Side-chain swaps in a minibinder against a Trametes ubiquitin-like protease domain

A tryptophan on a helix, with an alanine and several acidic residues close by, is the landmark of this site on the target, a ubiquitin-like protease family profile domain-containing protein from Trametes.

Target sequence: MAQATKLLDDRLQLVVAQQDLQGHHRRTEHWALVIVSPKSRTADVLQLAGNMDTFHFEALRVSDVLKLGDLCGGCRVGDIAADSVDKLRDRLASHRIILHDKMWDCQDWLLEAIRDLKDEAGGWVQIDSWFTERGLREKLREERELWERADDHFFERLYAQA

Starting binder, 92 residues: GLEGFSPEERQELKKARKLIHQRYFRKLRRERLERYGGMYGYSPPEYQVYPSPEIKRRVLELVARENEEAERLIEEEYQEAIAEVRRRQRRR

All structures here, and all verdicts on whether a swap helps, harms or preserves binding, are computed rather than measured.

At the start, the binder's first helix lays Gln22 and Arg26 against target Trp147, and Lys15, Lys18 and Leu19 against target Ala150. In a later loop, binder Tyr42 sits among target Leu21, His24, His30 and Phe55, and binder Tyr47 reaches target Leu60. Each variant is made from the best design so far and compared with it.

L33Q leaves predicted binding about the same and is not kept. The leucine, on the binder helix, only grazes target Gln22 and Gly23, and glutamine is just as loosely engaged, near target Leu21 and Gln22.

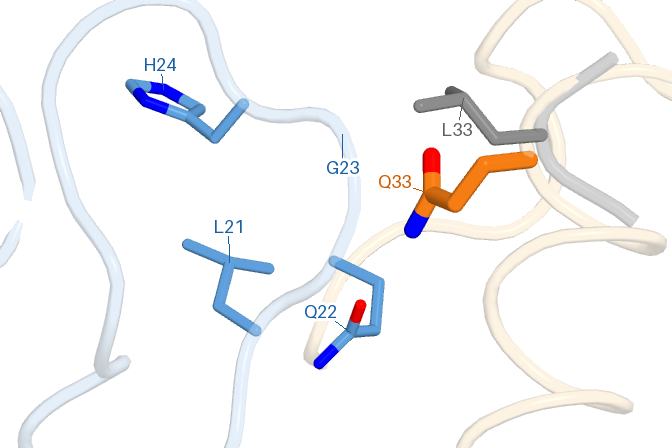
L33Q beside target Leu21, Gln22, Gly23 and His24, with the old side chain gray, the new one orange and target residues blue. Here and below, any dashes link polar atoms that lie close in one sampled model; the text counts only contacts that most of the models share.

Y42K+Y47I is a poorer predicted binder. Both loop tyrosines give up rings that rested on the target, which may be the cause, but the variant cannot be placed reliably, so its new contacts are unknown.

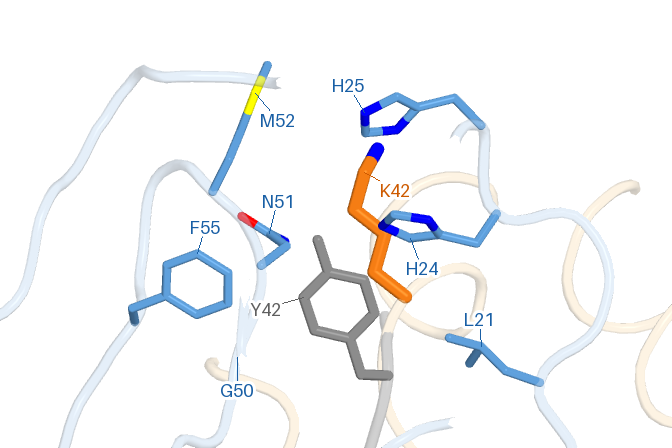
Y42K laid onto the earlier pose, near target Leu21, His24 and Phe55.

K18R+Q22E+F25L underperforms in silico, also without a dependable pose. Binder Lys18 had a salt bridge to target Glu156, binder Gln22 hydrogen-bonded to the backbone of target Trp147, and binder Phe25 skimmed target Asp70. A glutamate beside so acidic a surface is a plausible culprit, though it is not tested alone.

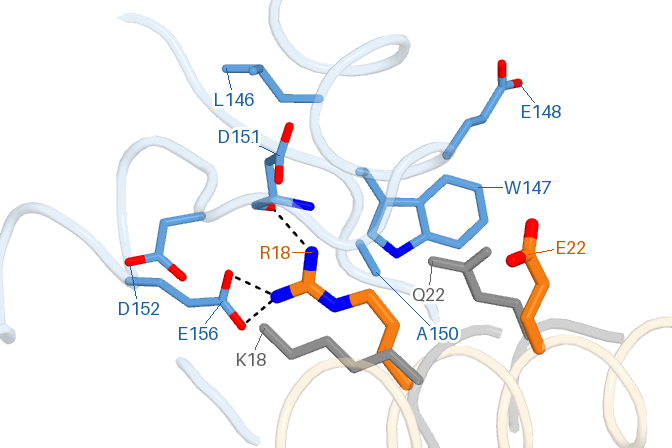
K18R and Q22E near target Trp147, Glu148, Ala150 and Glu156.

With L19W+R29Y, expected affinity is essentially unchanged, and the starting design stays. Both aromatics make only glancing contact, replacing binder Leu19's packing on target Ala150 and binder Arg29's salt bridge to target Asp70. The pose shifts: binder Tyr47 leaves target Leu60, while binder Lys14 and Lys18 pair with target Asp152, perhaps compensating.

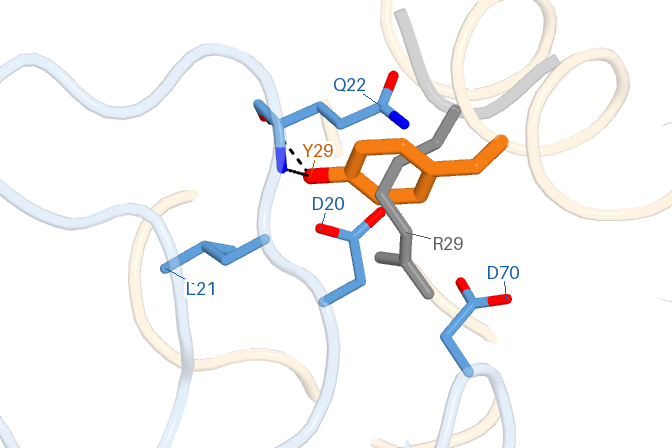
R29Y near target Asp20, Gln22 and Asp70.

R26K is predicted to improve binding and becomes the best design so far. Like the arginine, lysine lies against target Trp147 and near the like-charged Arg144, but it forgoes salt bridges to target Asp20 and Glu148. In exchange, binder Lys14 pairs with target Asp152, and binder Lys18 hydrogen-bonds to the backbone of target Ala150 and Asp151. The slimmer side chain may let the helix settle better.

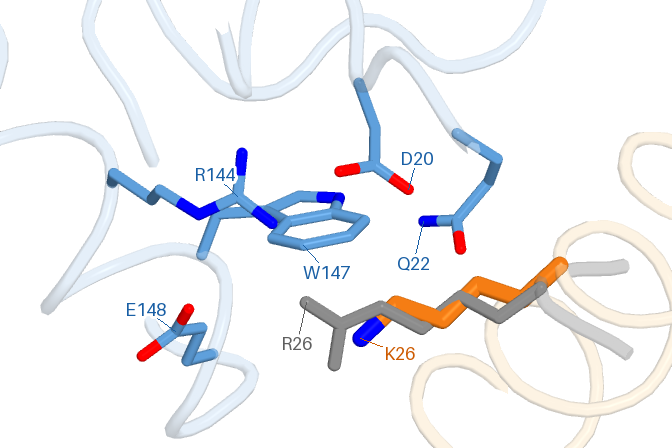
R26K among target Asp20, Arg144, Trp147 and Glu148.

With K26Y+G38L+Y47W, the modelled interface deteriorates sharply. Binder position 26 leaves target Trp147 for target Gln22, binder Leu38 finds no lasting contact, and binder Trp47 covers target Glu58 and Leu60 as tyrosine did. Losing the tryptophan contact or a flexible loop glycine could matter, but the swaps cannot be separated.

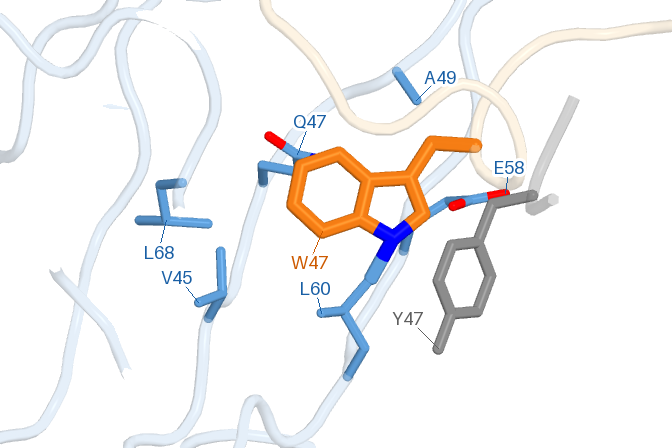
Y47W near target Gln47, Ala49, Glu58 and Leu60.

V49N is expected to reduce affinity greatly. The loop valine has no stable target contact, whereas asparagine meets target His56, and binder Lys26 gains a salt bridge to target Glu148. These added contacts do not explain the loss.

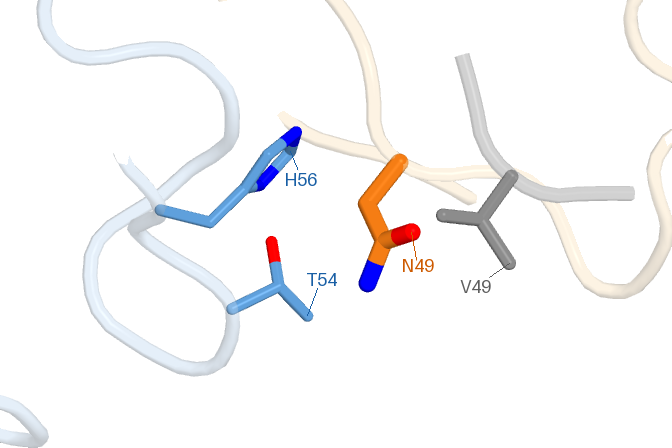
V49N near target Thr54 and His56.

R29Q+G41N outperforms the best design so far in silico and is carried forward. Binder Arg29's salt bridges to target Asp20 and Asp70 give way to glutamine's hydrogen bonds with the backbone of target Asp20 and Gln22. In the loop, binder Asn41 reaches target Gly50, where glycine made no consistent contact. An amide, able to donate and accept hydrogen bonds, suits exposed backbone, although either swap could account for the gain.

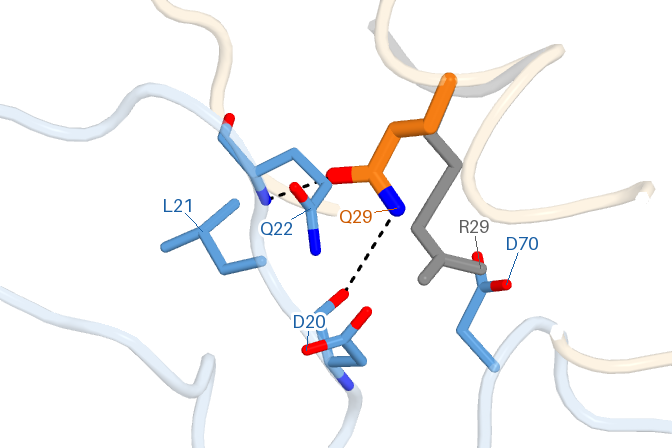
R29Q beside target Asp20, Leu21, Gln22 and Asp70.

K26R+Y42S is predicted to impair binding. Binder Arg26 recovers its salt bridge to target Glu148. Serine at binder position 42 hydrogen-bonds to the backbone of target Gly50 but abandons the ring's packing on target Gln19, Leu21 and His30. Both swaps may cost something, since one undoes an earlier gain and the other removes a broad surface.

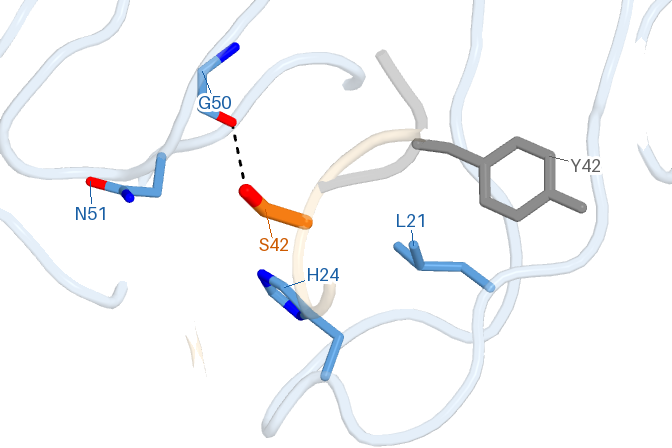
Y42S near target Leu21, Gly50 and Asn51, with the old binder laid onto the new pose.

K15R+Y42Q+S43K is a much poorer predicted binder. Binder Arg15 keeps the lysine's contacts and adds a bond to the backbone of target Arg149, while binder Lys43 extends to target His30. However, binder Gln42 trades target Gln19, Leu21 and His30 for His24, Asn51 and Phe55, and binder Gln29 loses its bond to target Asp20. The new contacts apparently do not make up for the old.

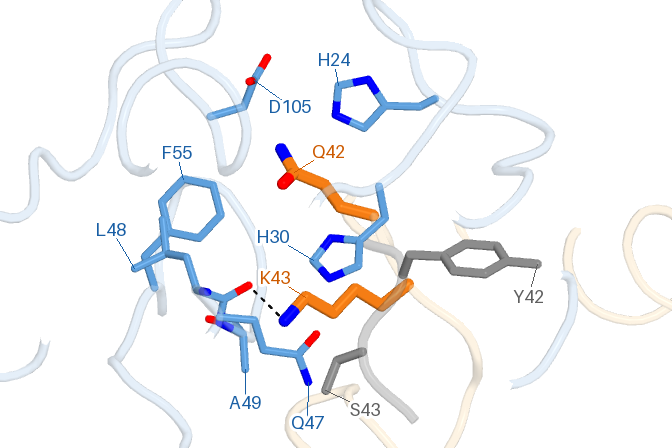
Y42Q and S43K near target His24, His30, Ala49 and Phe55, with the old binder laid onto the new pose.

L33I+Y42Q+P44L underperforms badly in silico. Binder Leu44 now packs against target Gln19 and His30, which the proline did not, but binder Gln42 only brushes target Leu21 and His30, and binder Ile33 stays peripheral. The binder shifts, and its Gln29 loses the bond to target Gln22. The missing ring is again a suspect.

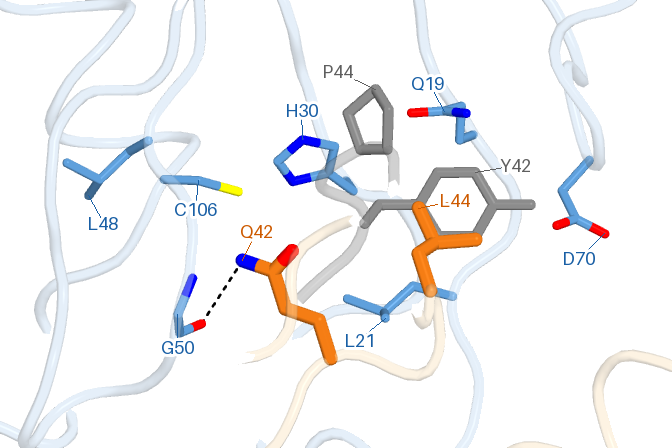
Y42Q and P44L near target Gln19, Leu21 and His30, with the old binder laid onto the new pose.

Q29E+M39R+P44A is predicted to impair binding severely. Binder Glu29 loses the amide's backbone hydrogen bonds and brings a negative charge near target Asp20 and Asp70, a likely repulsion. Binder Arg39 also loses methionine's packing on target His24, and binder Ala44 makes no regular contact, so the blame may be shared.

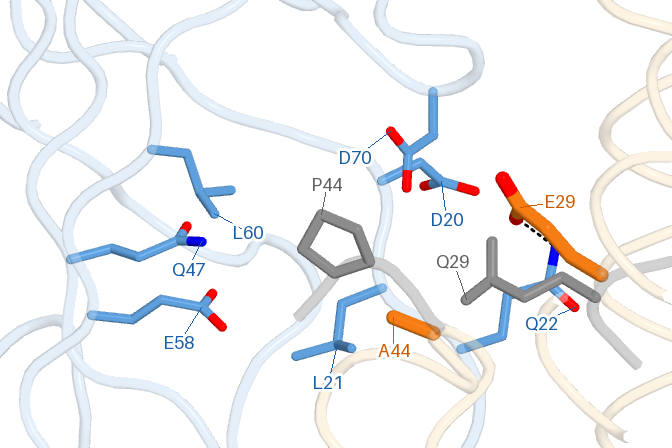
Q29E and P44A with target Asp20, Gln22, Glu58 and Asp70.

With Q29N+L33S+M39Y, the modelled interface improves, giving a new best design so far. Binder Asn29 hydrogen-bonds to target Asp70, while binder Ser33 takes over bonding to the backbone of target Gln22. Binder Tyr39 leaves methionine's place on target His24 to lie against target Asn51 and Asp53, hydrogen-bonding to the latter. Together these neutral polar groups seem to outweigh the loss of binder Lys18's bonds to the target backbone.

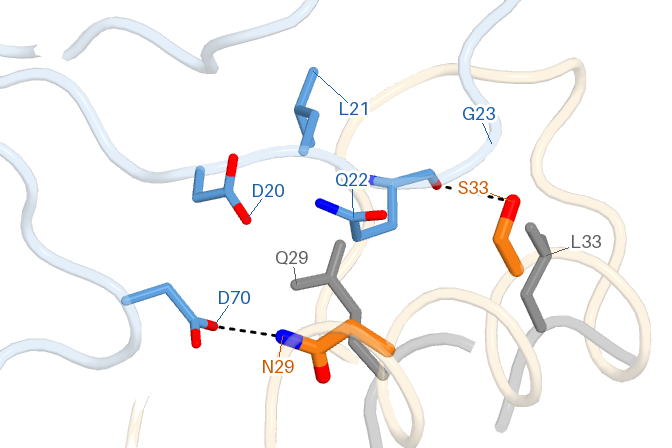
Q29N and L33S beside target Gln22, Gly23 and Asp70.

K15R+Y42F makes little difference to predicted binding and is not adopted. Binder Arg15 again reaches the backbone of target Arg149, and binder Phe42 rests on target His24 and Asn51 instead of Leu21. This suggests that the ring matters more than its hydroxyl.

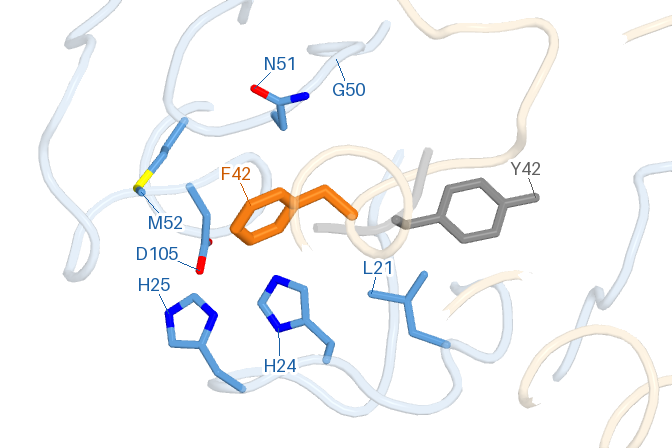
Y42F near target Leu21, His24 and Asn51.

F25Y performs about equally in silico and is set aside. With or without a hydroxyl, this ring on the binder helix hardly reaches target Asp70.

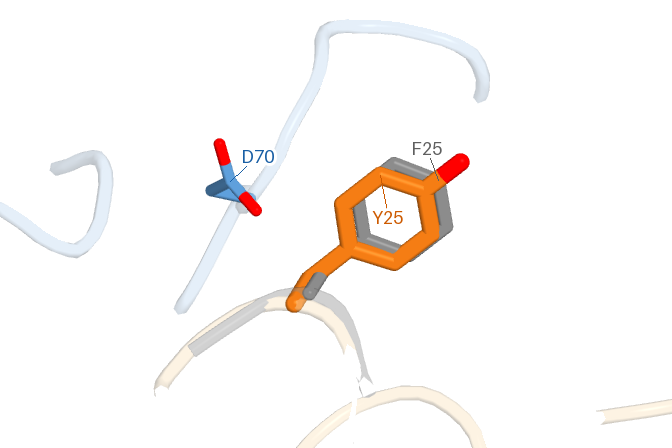
F25Y near target Asp70.

After R30Y+Y40Q, expected affinity holds roughly steady, and neither swap is kept. Binder Tyr30 exchanges arginine's hydrogen bond to target Gln22 for packing on target Gly23. Binder position 40, previously unengaged, meets target Leu21, while binder Ser43 loses its bond to the backbone of target Gly50. Gains and losses may cancel.

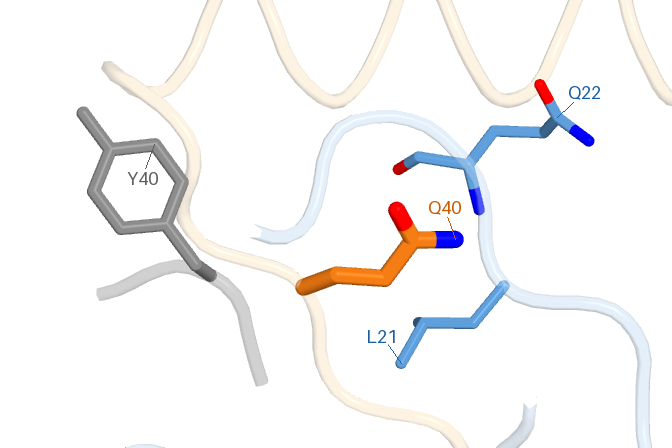
Y40Q near target Leu21 and Gln22, with the old binder laid onto the new pose.

K18H+K26H+Y47L is expected to reduce affinity. Binder His18 reaches target Trp147 but lacks lysine's salt bridges to target Asp152 and Glu156, as fits a mostly neutral side chain. Binder His26 bonds to target Gln22 and leaves target Trp147. Binder Leu47 retains only target Glu58, where tyrosine also covered Gln47, Ala49 and Leu60. Any of these losses could contribute.

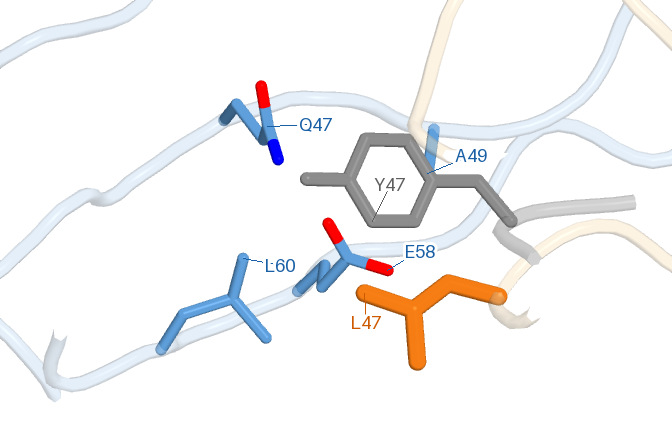
Y47L near target Gln47, Ala49, Glu58 and Leu60.

S33E is a poorer predicted binder. The serine's hydrogen bond to the backbone of target Gln22 disappears, glutamate merely skirts target Gly23 and His24, and binder Arg30 stops packing against target Gln22. A short hydroxyl probably fits this target loop better than a long acid does.

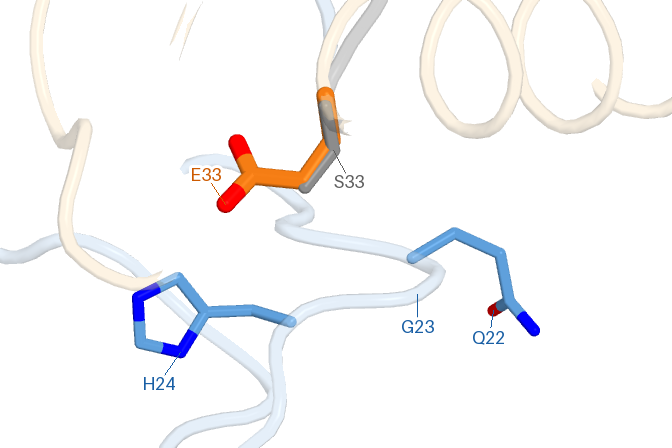
S33E beside target Gln22, Gly23 and His24.

The best design overall carries R26K+R29N+L33S+M39Y+G41N and is a far better predicted binder than the start, with a confidently modelled interface.

Final sequence: GLEGFSPEERQELKKARKLIHQRYFKKLNRERSERYGGYYNYSPPEYQVYPSPEIKRRVLELVARENEEAERLIEEEYQEAIAEVRRRQRRR

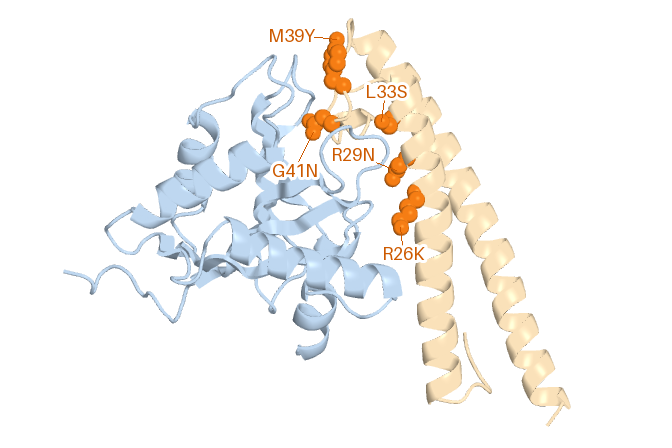
The final complex, with the target pale blue, the binder pale orange and side chains that differ from the start as orange spheres.

Around target Trp147 and Ala150, the predictions favor a binder helix with positive charges at 15 and 18, facing target Asp151, Asp152 and Glu156. Binder Gln22 and Lys26 lie on the tryptophan, and lysine is preferred to arginine at 26 in a direct comparison. Toward target Gln22 and Asp70, they favor neutral hydrogen-bonding side chains: an amide at binder position 29 and serine at 33. Every variant with glutamate at binder position 22, 29 or 33 fares worse, though only the swap at 33 is tested alone.

In the binder loop, the predictions favor an aromatic ring at 42, tyrosine at 47 across the target's strands, and Tyr39 and Asn41 near target Asn51, all inferred from combined swaps. Binder Val49, which ends up against target Thr54, is strongly preferred to asparagine. They give no support to trading these residues away merely to add a salt bridge or hydrogen bond.